Substitutions in a minibinder against Immunity protein 22

The target was Immunity protein 22: MSRDFSVYLHAAKMPAPPAWRAEIKQQGFACDLDDDFDPLTFSGFLPCPVEEKISGFEYYARELDDDDFAELDGVQPFNYSITFCAGSRPAETMAALAAASCLAKLSGGVLYDFYSGEMILAEHAVEWAKSQTA

The starting binder was a helical miniprotein of 91 residues: GVEEHIEAFERIMRELLPEYAEELEKFFEEVREKAREVAKEAKRKGLDLTAVLGKFFYEEMVKFEDKYPEADEGLFKALFALHKEFQKLAQ

The two are predicted to dock like this:
């Protein structure tokens, strides 16, 4: 089963990919995010190897509109979303969880888990992600 | 188009996995046909060809990794090289 997440953030708070990659490693996730792409405009498959396995996820950046703000229902207004679509391999889910949670932490945004319908605040995102990979 | 993406994939895999040359040529025979089918479907659905093929070739590389686990270092390098080449093709 595939697993999808979104991170809602302010575009001005988007970390540079090298800082994002470094945060993933600092938090102890065993994956290696590509750090040479434009995180506000890239769409497609983003490699993110996990330990000794090739891995990655689909990545979609999108500016939010008025309908999106209404669905966020009083959560802090954000102007951007990044959607991570992971395949069924555990390495793919782990890569997406690591990337999405660290993005939420660094940006001060929120992580949305499409499977559970949960919104996870930036301060809880990394610990939540680690609970999903155990 | 699809033929440019296939060429890039095969070139990169050959360069970074030279010890698997025979295995790669058999692998490419099947992958080419599937890539062309995937590209036709992407066109019918109005999808971004480079994004769709990037995911498709990644999935085929996973199958190769499963069959030849010792290829993982060459496949890591090939995956990053393919991603860079596809960004150029998408421009």
């Amino acid at each position: 089963m595939s697993r999808d997440f979104s991170v809602y953030l302010h575009a001005a708070k988007m970390p540079a990919p090298p800082a994002w990659r470094a945060e993933i490693k600092q938090q102890g996730f065993a994956c290696d995010l590509d750090d040479d792409f434009d995180p506000l405009t890239f769409s497609g498959f983003l490699p993110c190897p996990v330990e000794e396995k090739i891995s990655g996820f689909e990545y979609y950046a999108r500016e939010l509109d008025d309908d999106d703000f209404a669905e966020l229902d009083g959560v802090q207004p954000f102007n951007y979303s990044i959607t991570f679509c992971a395949g069924s391999r555990p390495a793919e889910t782990m890569a997406a969880l690591a990337a999405a949670s660290c993005l939420a932490k660094l940006s001060g945004g929120v992580l949305y888990d499409f499977y559970s319908g949960e919104m996870i605040l930036a301060e809880h995102a990394v610990e939540w992600a680690k609970s999903q990979t155990a | 188009g699809v033929e440019e993406h296939i060429e890039a994939f095969e070139r990169i895999m050959r360069e970074l996995l030279p010890e698997y040359a025979e295995e790669l040529e058999k692998f490419f025979e099947e992958v080419r046909e599937k890539a062309r089918e995937v590209a036709k479907e992407a066109k019918r659905k109005g999808l971004d060809l480079t994004a769709v093929l990037g995911k498709f070739f990644y999935e085929e590389m996973v199958k190769f990794e499963d069959k030849y686990p010792e290829a993982d270092e060459g496949l890591f390098k090939a995956l990053f090289a393919l991603h860079k080449e596809f960004q150029k093709l998408a421009q």

The site combined nonpolar target residues, notably F42, F45, P47 and I54, with charged ones such as D34, D36, E58, R89 and E92. The binder met it with helices 3 and 4. All structures and binding outcomes here were computed, not measured.

In trial 1, Y58T, K84R and Q87V together were predicted to bind far worse than the start. Binder Y58, on helix 3, had rested against target F45, I54, S55 and E92, hydrogen bonding to R89 and E92. On helix 4, K84 had paired with target D34 and D36, and Q87 had touched target F42. The variant could not be placed reliably.

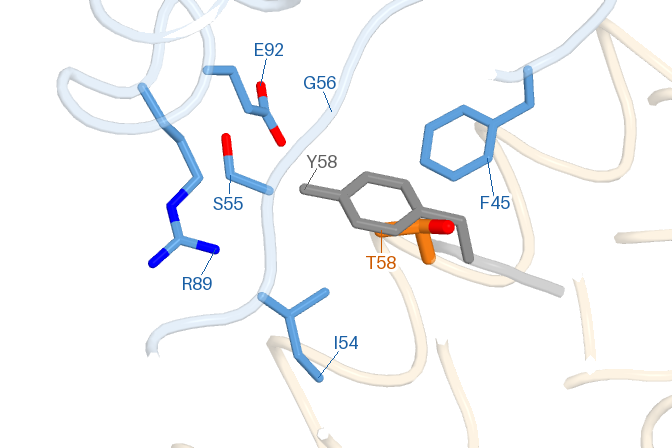
Y58T is shown near target F45, R89 and E92, with the old side chain gray, the new one orange and target residues blue. These views use one predicted model apiece and draw its polar contacts as dashes; the discussion ignores those that don't recur across predictions.

Modelling indicated that trial 2, with L16Q, L75F and F80L, weakened the interface. On helix 4, F80 had covered target D34, P47 and P49, whereas leucine kept only P47. Position 75 grazed target I54 either way, and position 16, on helix 1, made no lasting contact. Any of the three could have been responsible.

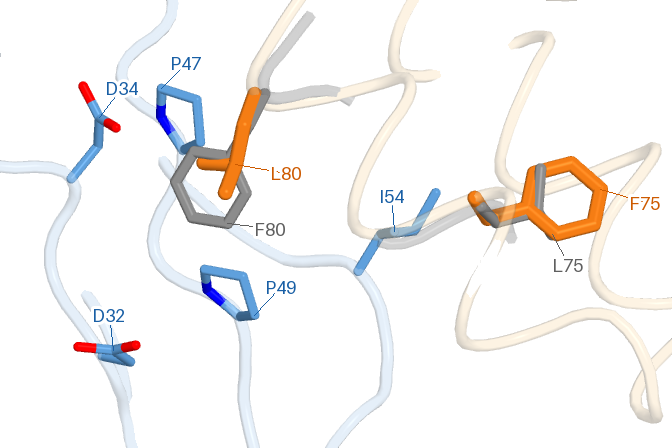
F80L and L75F appear with target D34, P47, P49 and I54.

With E65I, D72Y and L79H in trial 3, computed binding came out weaker than for the start. Isoleucine 65, on helix 3, still touched target I54 but lost the hydrogen bond to its backbone and a salt bridge to target R89. Tyrosine 72 replaced a like-charge approach to target E52 with hydrogen bonds to the backbone of E52, K53 and I54. Histidine 79 set a polar ring against target F45, P47 and I54. The costs at 65 or 79 may have outweighed the new bonds.

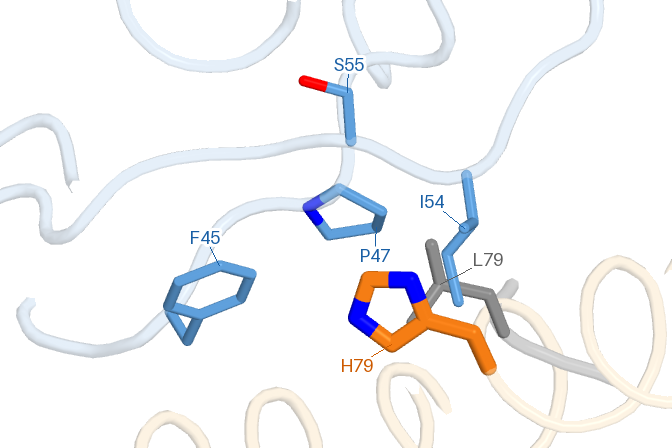
L79H is drawn beside target F45, P47 and I54.

Introduced together in trial 4, Y58Q, E65D and Q87M severely impaired predicted binding, leaving no trustworthy arrangement. The ring against target F45 was gone, and the shorter aspartate may have struggled to reach target R89.

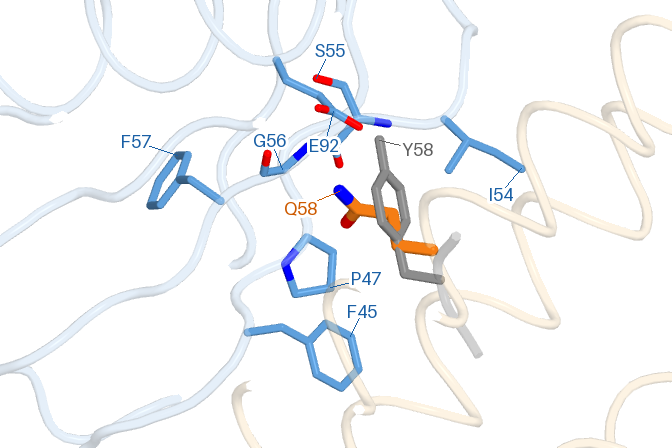
Y58Q is shown among target F45, I54, S55 and E92.

In trial 5, the Y58A variant's modelled grip was far looser than the start's, with no dependable placement. Removing this ring and its hydroxyl was enough by itself, suggesting that the tyrosine anchored the binder.

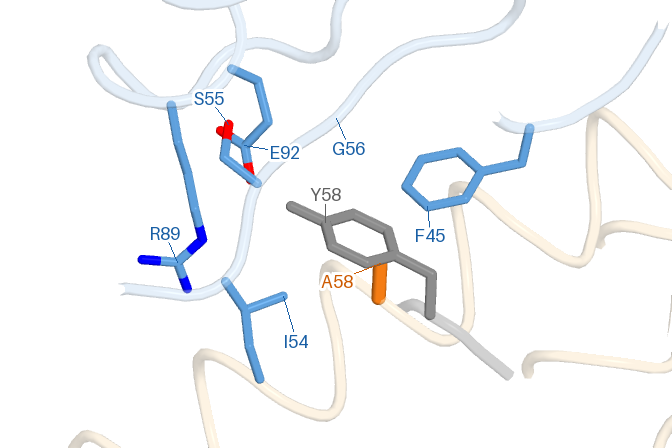
Y58A appears with target F45, I54, R89 and E92.

When trial 6 introduced Y58K, F80V and H83R, the predicted complex was far weaker and its geometry uncertain. Binder H83, on helix 4, had lain against target F42 and P47, hydrogen bonding to D34 and the F45 backbone. Arginine may have fitted poorly there, although losing the tyrosine could have sufficed.

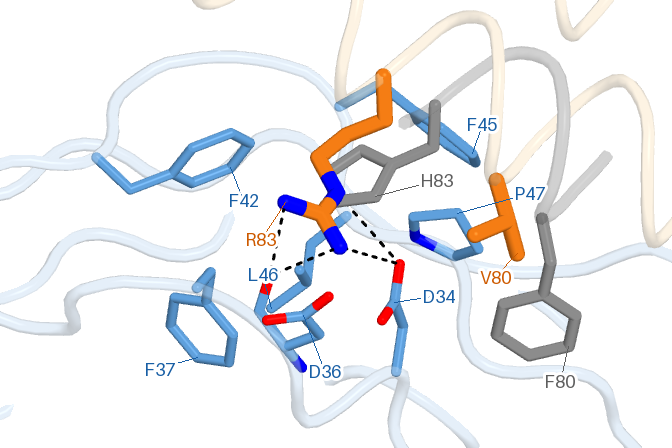
H83R and F80V are drawn with target D34, F42, F45 and P47.

Trial 7's Y58W variant was judged far worse in predicted binding and found no convincing position. Aromatic character was apparently insufficient: tryptophan is bulkier and lacks the hydroxyl that suited target R89 and E92.

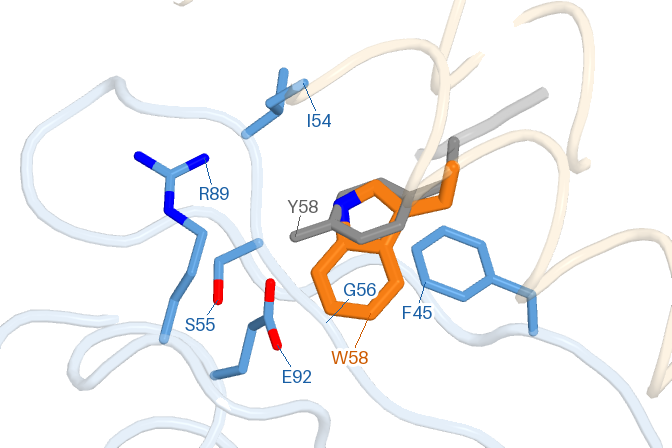
Y58W is shown beside target F45, R89 and E92.

The calculations had Y58N, E65Q and F76Q greatly weakening the interface in trial 8, with no reliable structure to inspect. Besides the tyrosine, these substitutions removed the charge facing target R89 and a helix 4 ring lying along target E52, K53 and I54. Their effects could not be separated.

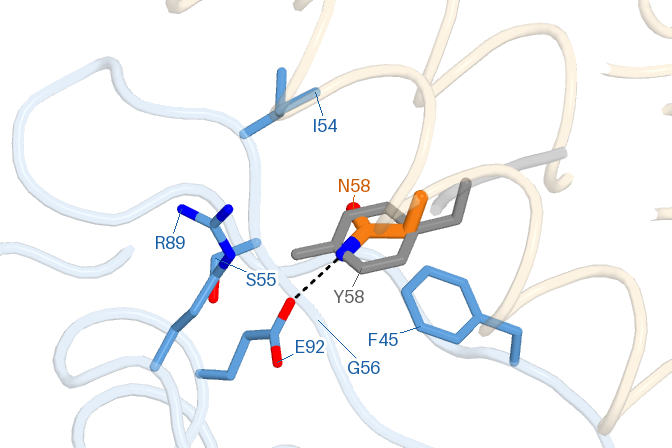
Y58N appears among target F45, I54, R89 and E92.

With Y58R alone in trial 9, predicted binding came out far weaker, and the placement was unsettled. Arginine could in principle pair with target E92, but it would probably bring positive charge near target R89 and replace the ring's packing poorly.

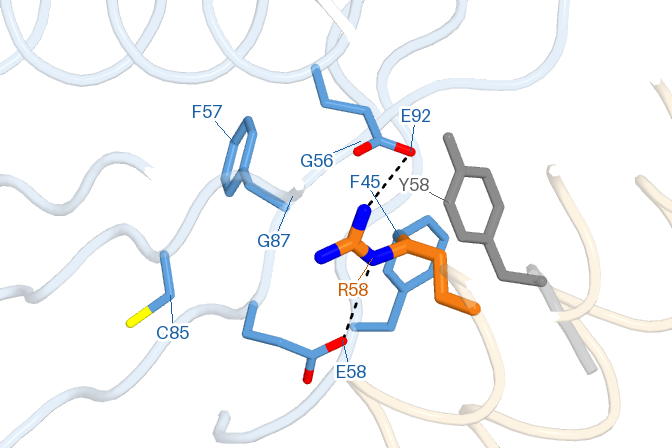
Y58R is drawn with target F45, E58 and E92.

On its own in trial 10, L79K severely impaired modelled binding, and no credible complex emerged. This helix 4 leucine had nestled against target P47 and I54, a nonpolar surface where burying a charge would probably be costly.

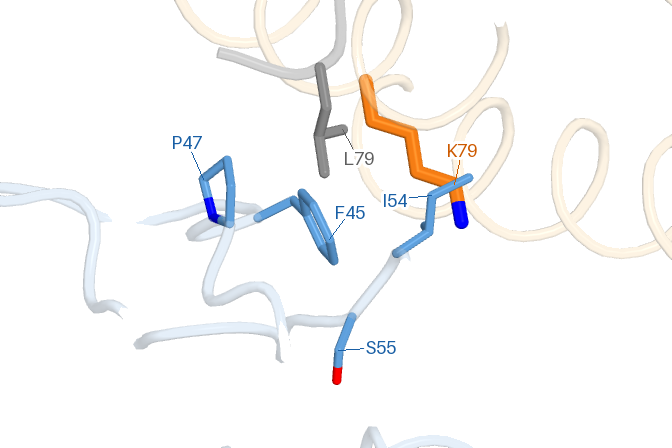
L79K is shown near target F45, P47 and I54.

In trial 11, the K34L variant's predicted grip was tighter than the start's, making it the best design so far. Neither side chain at this helix 2 position steadily touched the target, although binder E65 gained contact with target K53. Leucine may have stabilized the binder's fold, but the contacts did not establish a cause.

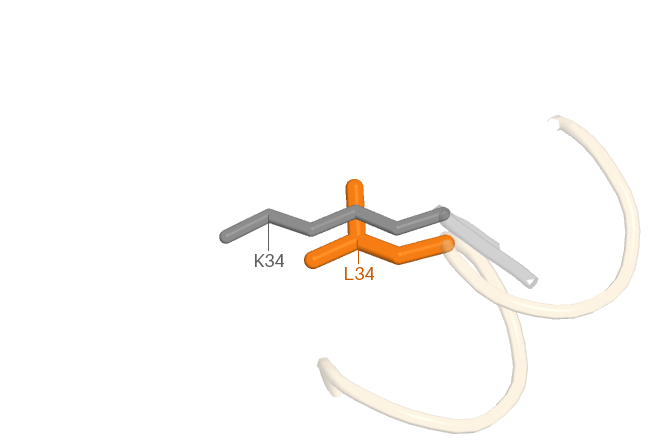
K34L is shown with no target residue close enough to draw.

When K43R, F76V and F80I were added to that design in trial 12, the computed complex was far tighter. Valine 76 kept the phenylalanine's contacts with target P49, K53 and I54 but left E52. Isoleucine 80 withdrew from target P47 and P49 and only brushed D34, while position 43, on helix 2, stayed out of the interface. Binder L79 now reached target F45, and binder D72 no longer sat close to the like charge of target E52. Against that, binder H83 lost its hydrogen bond to target D34, and binder K84 its salt bridge to target D36. Smaller side chains may have let helix 4 seat better, though no substitution was tested alone. All three were carried forward with K34L.

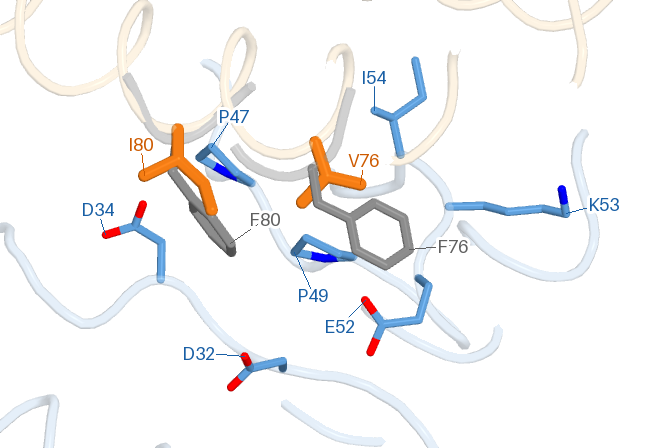
F76V and F80I appear with target D34, P49, K53 and I54.

The G54M, L79M and Q87H variant of trial 13 was predicted to bind worse than this new best design. Methionine 54, on helix 3, made fuller contact with target F45, while methionine 79 exchanged target F45 for P49. Binder Q87 had hydrogen bonded to the target D36 backbone and leaned on F37 and F42; histidine maintained none of this, a plausible source of the decline.

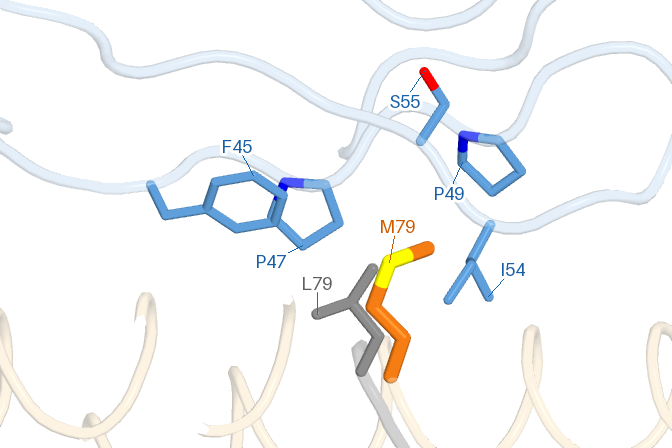
L79M is drawn among target F45, P47, P49 and I54.

In trial 14, modelling showed V38L, D72R and V76K greatly weakening the interface. Arginine 72 still touched target K53 but lost the salt bridge that aspartate had by then formed with it. Lysine 76 kept target P49 while losing K53 and I54, and position 38 made no steady contact. Added positive charge near a target lysine was the likely problem.

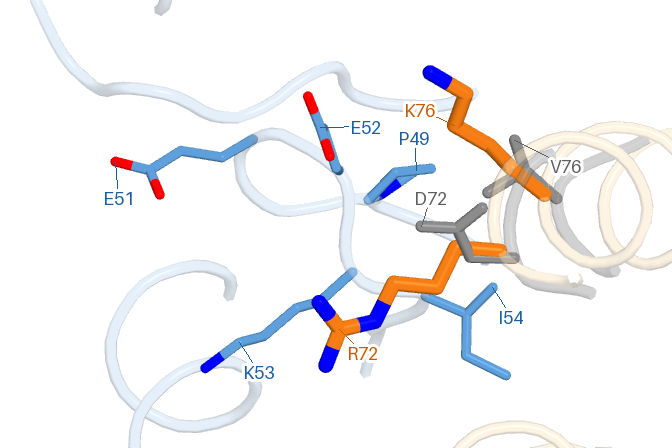
V76K and D72R are shown with target P49, E52, K53 and I54.

With Y58V in trial 15, computed binding came out far weaker than for the best design so far. Valine reached only target F45, giving up I54, S55 and the hydrogen bonds to R89 and E92. A new hydrogen bond from binder H83 to the target D36 backbone did not compensate.

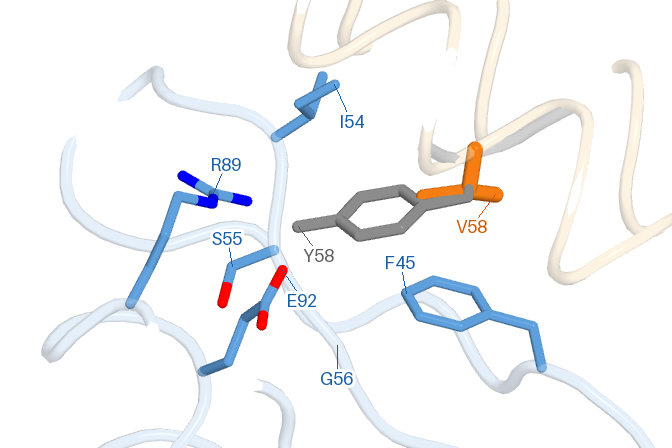
Y58V appears beside target F45, I54, R89 and E92.

Introduced in trial 16, L75M, L79A and K84T left predicted binding about the same and were not kept. Alanine 79 only skimmed target P47 and I54, but methionine 75 settled against that I54, and threonine 84 hydrogen bonded to target D36. Binder H83 also bonded to the target D36 backbone, while binder D72 and V76 again approached target E52. Gains and losses may have cancelled, which would suggest that lysine's earlier cost at 79 came more from its charge than from removing leucine.

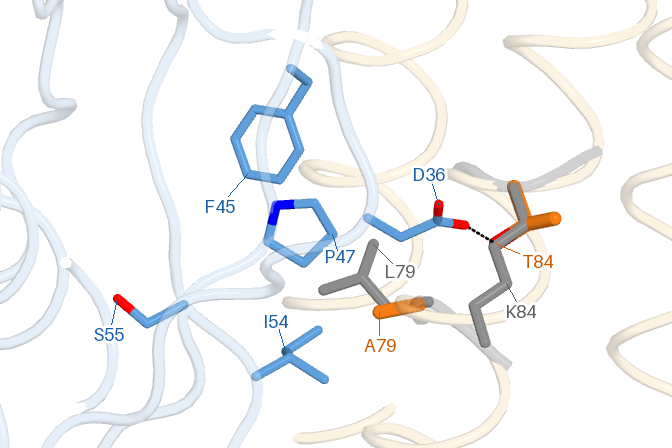
L79A and K84T are drawn with target D36, F45, P47 and I54.

In trial 17, the K55H, Y58M and E65Y variant's modelled grip was far looser than that of the best design so far. Histidine 55, on helix 3, traded a salt bridge with target E58 for hydrogen bonds to E58 and E92. Methionine 58 lay along target I54, S55, G56 and E92 without hydrogen bonding, and tyrosine 65 only grazed target K53 and I54. The polar links to target R89 were thus gone, and new packing by binder A51 and L75 apparently could not offset the losses.

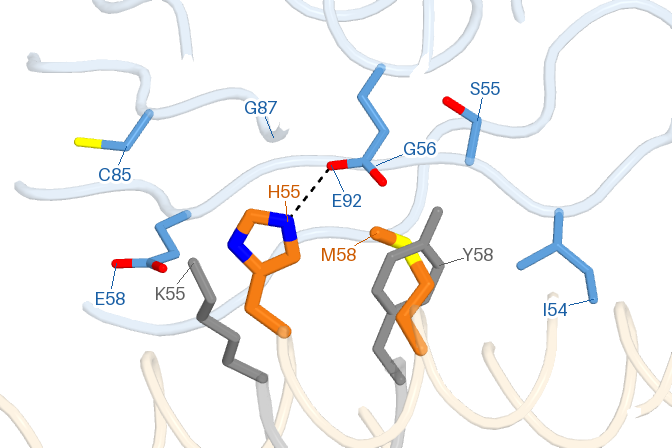
Y58M and K55H are shown near target I54, S55, E58 and E92.

The best design overall came from trial 12, carried K34L, K43R, F76V and F80I, and was predicted to bind far better than the start: GVEEHIEAFERIMRELLPEYAEELEKFFEEVRELAREVAKEARRKGLDLTAVLGKFFYEEMVKFEDKYPEADEGLVKALIALHKEFQKLAQ

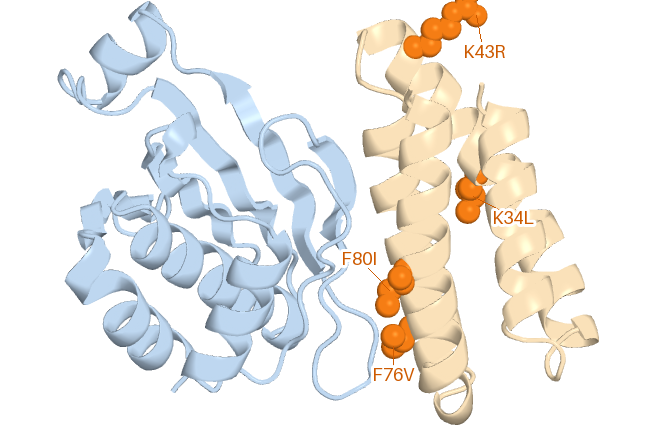
The whole final complex is shown with the target pale blue, the binder pale orange and side chains that differ from the start as orange spheres.

Above all, the predictions favored tyrosine at binder position 58, with its ring against target F45 and I54 and hydrogen bonds to R89 and E92. Small, charged and larger aromatic replacements each fared far worse alone. The favored helix 3 also retained K55 opposite target E58, and V62 and E65 against target I54 and R89, though none was tested singly.

On helix 4, the predictions favored an acid at 72 facing target K53, modest nonpolar side chains at 76 and 80, an uncharged residue at 79 over target P47 and I54, and H83 and Q87 beside target F42. Most of those preferences rested on combined substitutions. The clearest things to avoid were replacing Y58 and putting lysine at 79, followed by adding positive charge at 72 and 76 together.